A nanobody against a YybH family protein from Pseudomonas veronii

The surface this nanobody covered on its target, a YybH family protein from Pseudomonas veronii, had three parts: a largely nonpolar loop, a helix bearing glutamines and small residues, and a hydrophobic patch on nearby strands. All structures and binding effects here were computed, and none was checked by experiment.

The target sequence was: MPSTAPQLEQIKTTLQQIQDLWHQGKADDVVSHYASDAILTGEGIPVVVRGSEQLQQGLAGLLASAPDANFDIRIGRVLAEDVAETWITVSAQSSGLALRALLVWVRIGGAWQIKSESFSAGGSF

The starting nanobody was: QVQLQESGGGLVQAGGSLRLSCAASGSTFSTNYMGWYRQAPGKEREFVAAIFKNGSTLYADSVKGRFTISRDNAKNTVYLQMNSLKPEDTAVYYCAVGKFFASREKYWGQGTQVTVSS

The predicted pose of the binder on its target:
């Protein structure tokens, strides 16, 4: 891949760390990569998930639903020095899962955290 | 196919409690969650609570702290414990099952009436 902005390289590393934790079933550690005021929704989620307790419950449930999910960045854009977005595919071979997700990231205390997430069915880009 | 049977609705005074039950039959193996929605007269159906197979839960803001969803996986049954009921909770309550990450429509029960008098 050609050289990309340092923010996107750091986010790619962070997303790989999240994927590794996801595969290990470490839901609490995955949640720690989300901002405390993050919001999340997506295909089949009946509510916008927000607040640290609801995020923990929702992400634990999603992890249990697709524990072998892989995350691949398809489009990344730096919006400000400490703000970026990524459009990713989420796929799982065991179930044939294929999603597109938008993640908005903020850098807080030197660490990139997910501030917003929305996903929909389908893997085409 | 999934069939859902709700029970436990009724008339209760404000501040009271009710417990709803929903028994699922048919092929529920592919579903990721069971939950409750409600519809008051003249309003759109709204989400109340959901529970994943692993026991994780989601709640609408309007019911957090008052309602508790739980499930018995051996019986394929979900429960909604409703405490501190308010007149605004008056609605037909529908059981639903669905699959996260999928575009397939949810399956619905027939509904059970909850009426909260002041």
């Amino acid at each position: 891949m050609p050289s990309t902005a340092p923010q996107l390289e750091q986010i790619k590393t962070t997303l790989q760390q999240i994927q590794d934790l996801w595969h290990q079933g470490k839901a609490d550690d995955v949640v720690s990569h989300y901002a405390s005021d993050a919001i999340l929704t997506g295909e089949g989620i009946p509510v916008v998930v927000r607040g640290s307790e609801q995020l923990q419950q929702g992400l634990a449930g999603l992890l249990a639903s697709a524990p072998d999910a892989n995350f691949d960045i398809r489009i990344g854009r730096v919006l400000a020095e400490d703000v970026a977005e990524t459009w990713i595919t989420v796929s799982a071979q065991s179930s044939g899962l294929a999603l597109r997700a938008l993640l908005v990231w903020v850098r807080i205390g030197g660490a990139w955290q997910i501030k917003s997430e929305s996903f929909s069915a389908g893997g085409s880009f | 196919q999934v069939q859902l049977q709700e029970s436990g609705g009724g008339l209760v005074q404000a501040g009271g409690s009710l417990r709803l039950s929903c028994a699922a039959s048919g092929s529920t193996f592919s579903t990721n969650y069971m939950g409750w929605y409600r519809q008051a007269p003249g309003k759109e159906r709204e989400f109340v609570a959901a529970i994943f197979k692993n026991g994780s839960t989601l709640y609408a803001d309007s019911v957090k702290g008052r309602f508790t969803i739980s499930r018995d996986n051996a019986k394929n049954t979900v429960y909604l414990q409703m405490n501190s009921l308010k007149p605004e909770d008056t609605a037909v309550y529908y059981c639903a099952v669905g699959k996260f990450f999928a575009s397939r429509e949810k399956y619905w029960g027939q509904g059970t009436q909850v009426t909260v008098s002041s």

Numbering is sequential along each chain, rather than by an antibody scheme. At the outset, the binder's CDR2 lay along the helix, hydrogen bonding to target Q54, Q57 and A60. In CDR3, F100 covered the target loop from G44 to P46, while F101 sat among target residues including L62, L97, L99 and F119. Every change was made in the binder.

Trial 1. Changing S to F at position 56, T to A at 57 and A to S at 102 sent computed binding far down. The new ring lay against the helix but could not replace serine's hydrogen bond to target Q57. Binder positions 54 and 57 also lost their hydrogen bonds, suggesting a loosened CDR2.

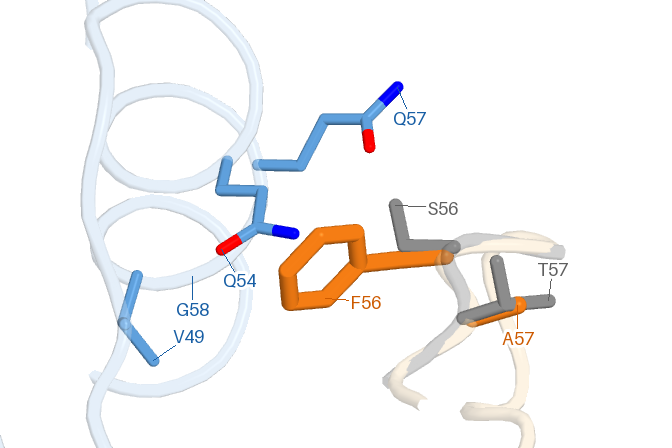
S to F at position 56 and T to A at 57, with old side chains gray, new ones orange, and target residues including Q54 and Q57 blue. Only one of the repeated predictions is pictured each time, with dashes for its possible hydrogen bonds; only those that persist from model to model count as bonds in the text.

Trial 2. With F to Y at position 52, L to P at 58 and F to W at 101, the design ranked far worse. No reliable pose emerged. Proline may have distorted the stretch touching target V47 and V49, or tryptophan may have crowded the hydrophobic patch.

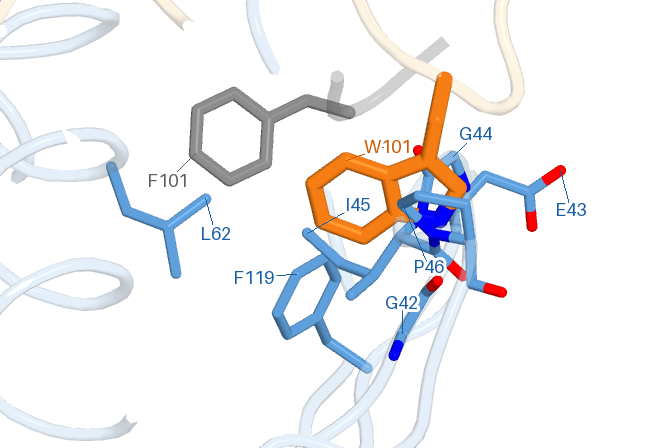
F to W at position 101, overlaid on the earlier pose near target E43, L62 and F119.

Trial 3. The combination of F to Y at position 52, N to F at 54 and S to Y at 56 was strongly disfavored by the calculation. Its placement was uncertain. Two small hydrogen bonding residues had become rings, perhaps too bulky to lie against the helix.

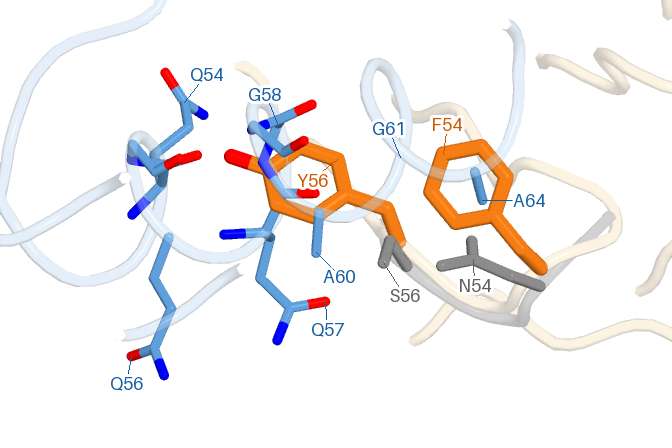
N to F at position 54 and S to Y at 56, overlaid on the earlier pose beside target Q57, A60 and A64.

Trial 4. Next came S to D at position 56, Y to I at 59 and F to L at 100, giving a much poorer predicted binder. The old residues had touched target Q57, Q54 and the loop, respectively, but without a dependable pose the cause stayed unclear.

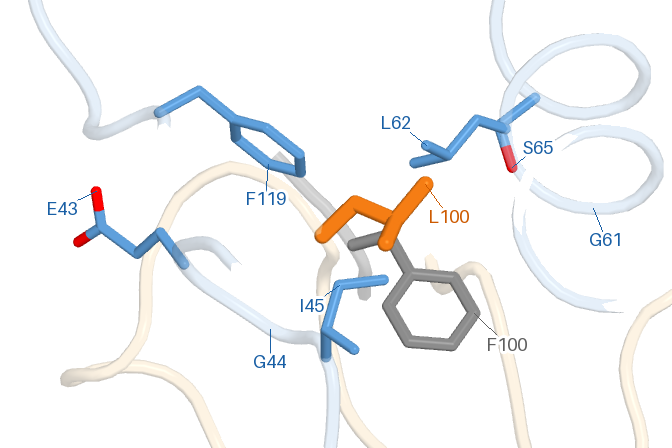
F to L at position 100, near target G44, I45 and L62.

Trial 5. With T to P at position 57, F to L at 100 and K to R at 106, computed binding went up, and all three were carried forward in the current lead. Leucine kept phenylalanine's hydrophobic contacts with target I45 and L62, proline traded a backbone hydrogen bond for packing against target Q57, and arginine grazed the loop. Binder Y33 gained a hydrogen bond to the backbone of target G44, possibly helping offset polar contacts lost elsewhere.

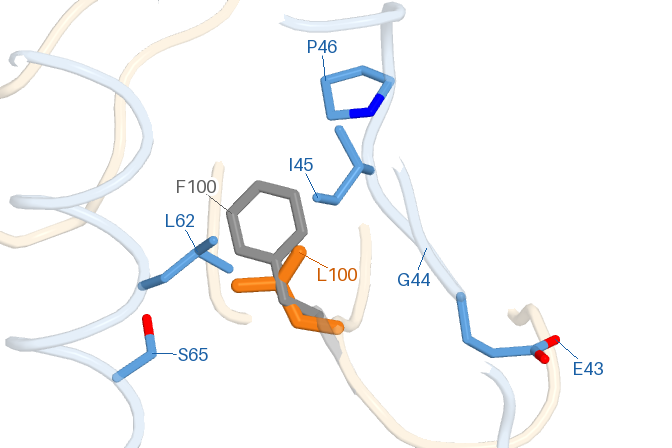
F to L at position 100, beside target I45, P46 and L62.

Trial 6. A variant carrying L to K at position 58, K to L at 99 and L to F at 100 ranked far worse than the current lead. It could not be placed reliably. Lysine's charge plausibly suited target P46, V47 and V49 less than leucine's hydrocarbon had.

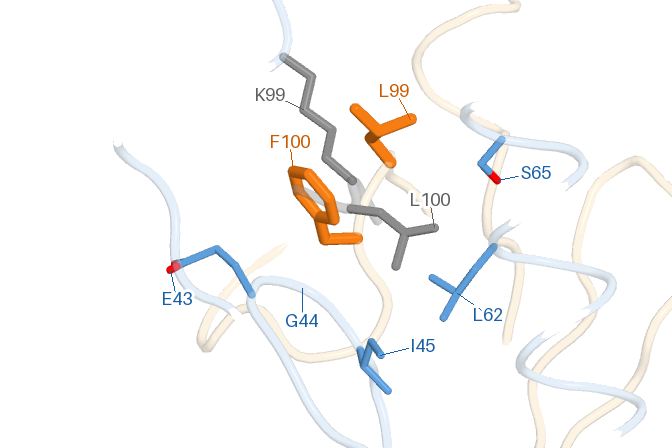
L to F at position 100 and K to L at 99, overlaid on the earlier pose near target G44, I45 and L62.

Trial 7. After Y to L at position 33, S to F at 56 and A to V at 102, the design was predicted to bind much worse. The new residues at 33 and 56 still made contact, but their predecessors' hydrogen bonds to target G44 and Q57 were gone. Added nonpolar contact apparently did not compensate.

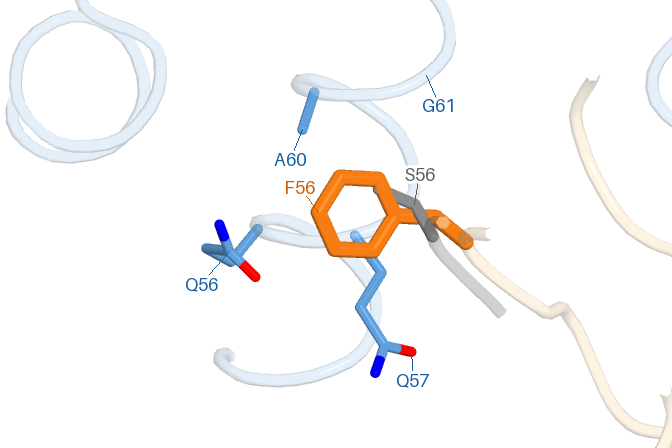
S to F at position 56, beside target Q57, A60 and G61.

Trial 8. Changing F to I at position 52, L to Q at 58 and S to G at 103 lowered computed binding sharply. The pose was unresolved. Losing the flat ring over target G61, or putting an amide against the target's valines, may have contributed.

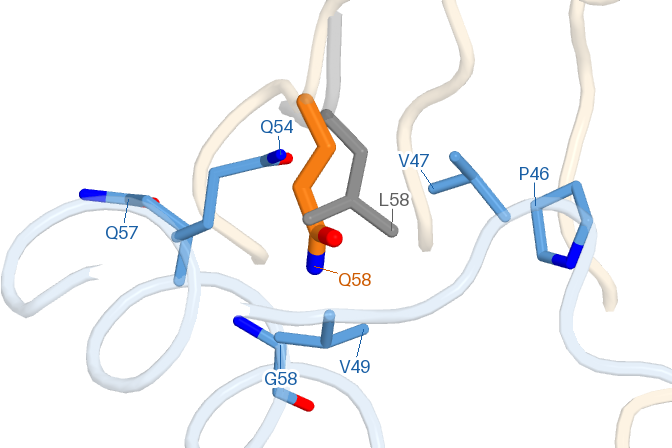
L to Q at position 58, overlaid on the earlier pose near target P46, V47 and V49.

Trial 9. With Y to F at position 59, L to K at 100 and S to G at 103, the design ranked worse. Position 59 kept its bond to target Q54, made through its own backbone. Lysine, however, gave up leucine's hydrophobic contacts, and binder F101 lost its backbone bond to target E43, suggesting a less settled CDR3.

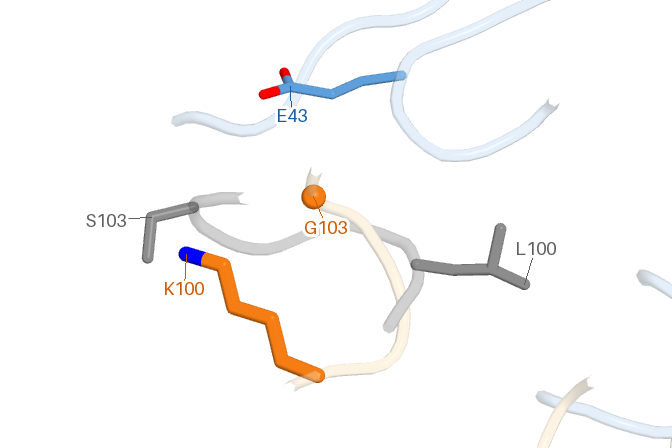
L to K at position 100 and S to G at 103, with target E43.

Trial 10. Together, K to E at position 99, L to G at 100 and R to D at 106 were heavily disfavored by the calculation. No trustworthy pose resulted. Glycine removed the side chain covering target I45 and L62, and the new acids may have repelled target E43.

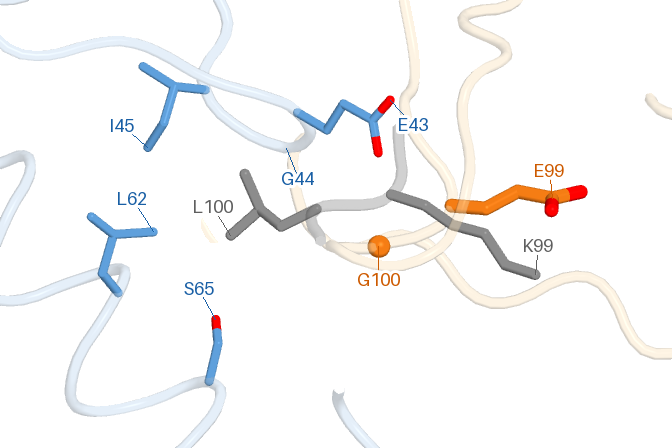
L to G at position 100 and K to E at 99, near target E43, I45 and L62.

Trial 11. Changing Y to D at position 33, N to L at 54 and S to N at 56 left computed binding about level, and the current lead stayed. Position 33 lost contact, and 54 lost its bond to target A60. Asparagine at 56 kept a hydrogen bond to target Q57, while binder A102 gained a backbone bond to target E43, perhaps balancing the losses.

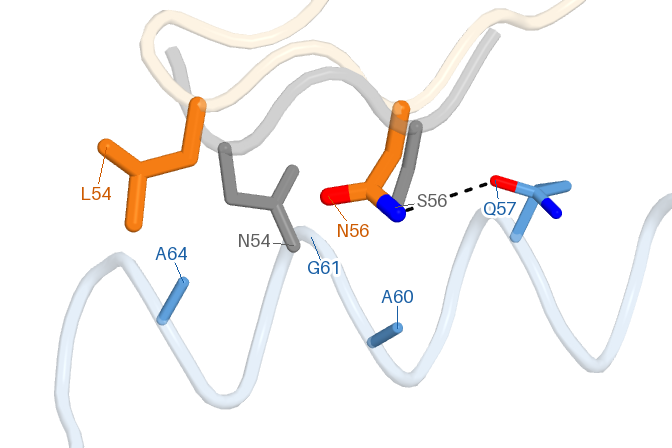
S to N at position 56 and N to L at 54, along target Q57, A60, G61 and A64.

Trial 12. The set of N to V at position 54, L to Q at 58 and R to N at 104 made a far poorer predicted binder. Its contacts could not be established, although valine lacked the amide suited to target A60's backbone, and glutamine again replaced a hydrophobic contact residue.

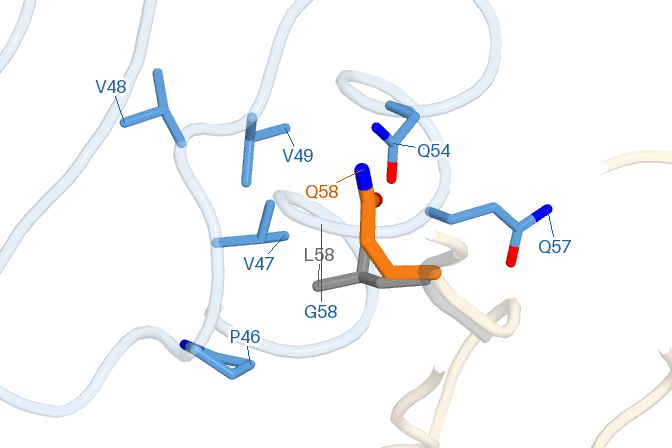
L to Q at position 58, overlaid on the earlier pose beside target V47, V49 and Q54.

Trial 13. With K to R at position 53, S to G at 56 and K to E at 99, computed binding fell steeply. Glycine lost serine's hydrogen bond to target Q57, while the other two positions still made little or no contact. These modest differences did not fully explain the drop.

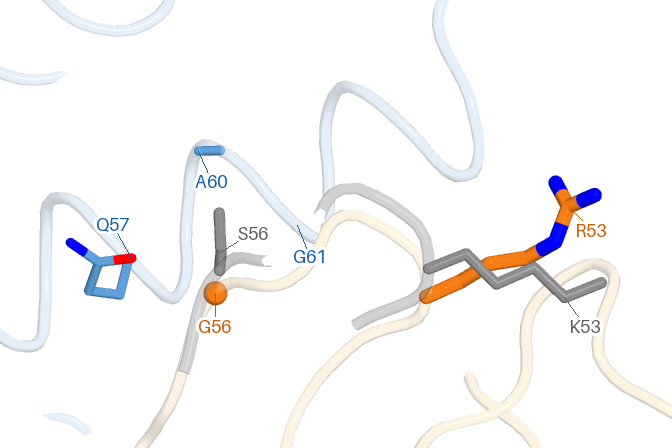
S to G at position 56 and K to R at 53, with target Q57, A60 and G61.

Trial 14. A design with N to Y at position 32, N to R at 54 and F to W at 101 ranked far worse. Like the earlier tryptophan variant, it had no convincing pose, hinting that the patch around target L97, L99 and F119 had limited room.

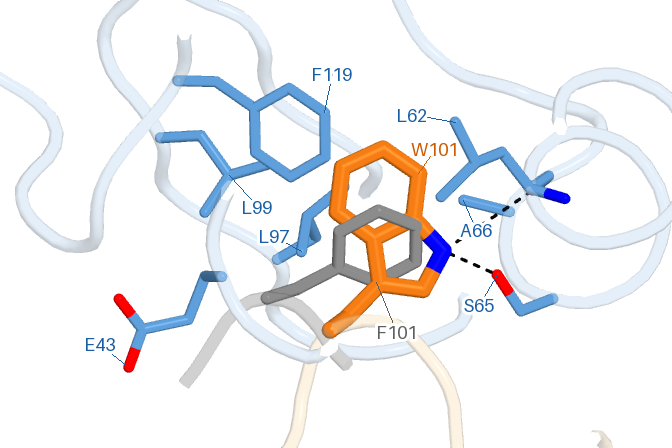
F to W at position 101, among target L62, L97, L99 and F119.

Trial 15. Changing S to A at position 56, G to H at 98 and A to T at 102 gave a poorer predicted binder. Histidine gained contact with target G44, but alanine could not keep the bond to target Q57, a loss that may have mattered more.

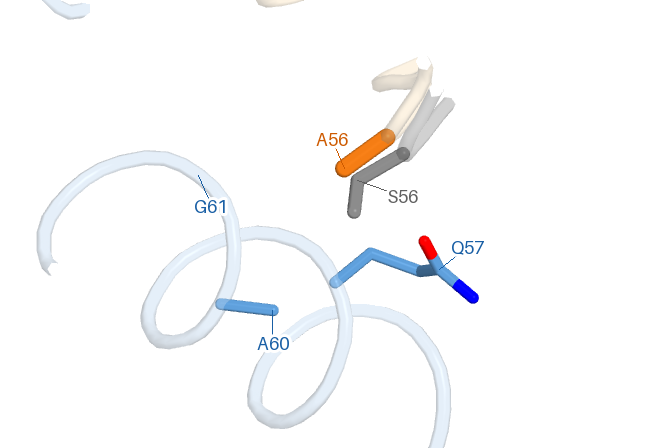
S to A at position 56, beside target Q57, A60 and G61.

Trial 16. With N to D at position 32, P to Q at 57 and A to T at 102, the design was predicted to bind better and became the current lead. Binder position 57 regained its backbone hydrogen bond to target Q57, plausibly because glutamine has the backbone NH that proline lacks. The other two positions still only brushed the target. Binder Y37 gained a bond to target P46's backbone as binder Y33 lost its own to target G44, so no single change could take the credit.

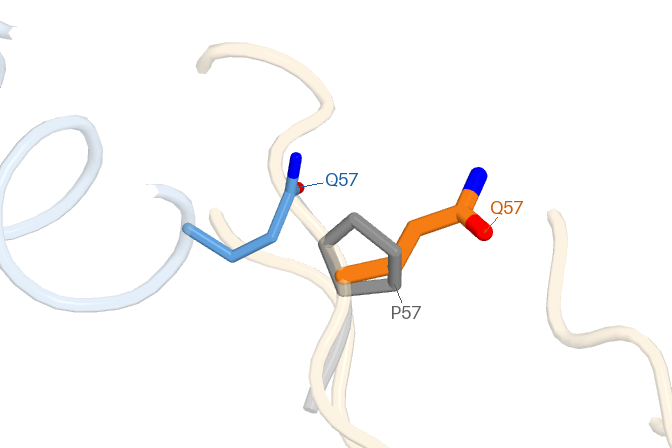
P to Q at binder position 57, with target Q57.

Trial 17. After Y to M at position 33, F to Y at 52 and F to R at 101, computed binding dropped far below the current lead's. Methionine and tyrosine still touched target P46 and G61, respectively. Arginine merely skimmed the patch that phenylalanine had filled, probably because its charge suited those nonpolar surroundings poorly.

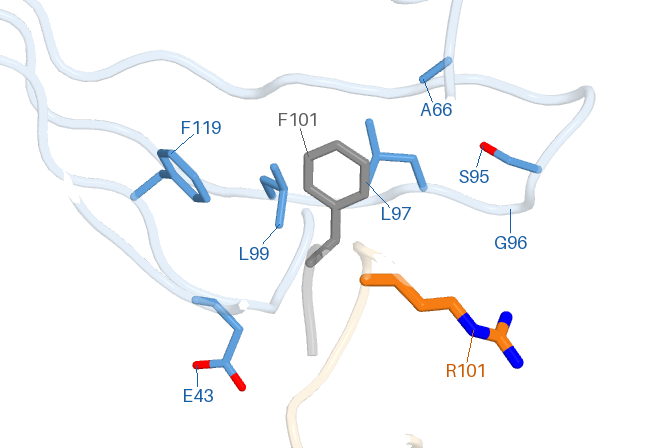
F to R at position 101, near target E43, L97, L99 and F119.

The best design came from trial 16 and ranked far better than the start. Overall it carried N to D at position 32, T to Q at 57, F to L at 100, A to T at 102 and K to R at 106.

Its sequence was: QVQLQESGGGLVQAGGSLRLSCAASGSTFSTDYMGWYRQAPGKEREFVAAIFKNGSQLYADSVKGRFTISRDNAKNTVYLQMNSLKPEDTAVYYCAVGKLFTSRERYWGQGTQVTVSS

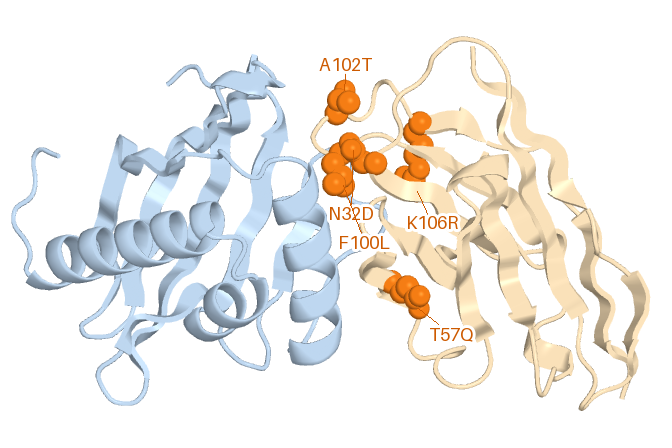
The final complex, with the target pale blue, the binder pale orange, and side chains differing from the start as orange spheres.

So what did this target want? Changes always came in groups, so each preference remained an inference. In CDR3, the predictions favored phenylalanine at 101, filling the hydrophobic patch while its backbone bonded to target E43, and leucine at 100 against target I45 and L62. Binder Y33, Y37 and F47 met the target loop around P46.

Along the helix, the predictions favored binder F52 over the target's glycines, leucine at 58, and small polar residues at 54 and 56, with backbone hydrogen bonds from 57 and 59. They disfavored designs with rings at 56, proline or polar residues at 58, lysine or glycine at 100, tryptophan or arginine at 101, or replacements for binder F52 or K99.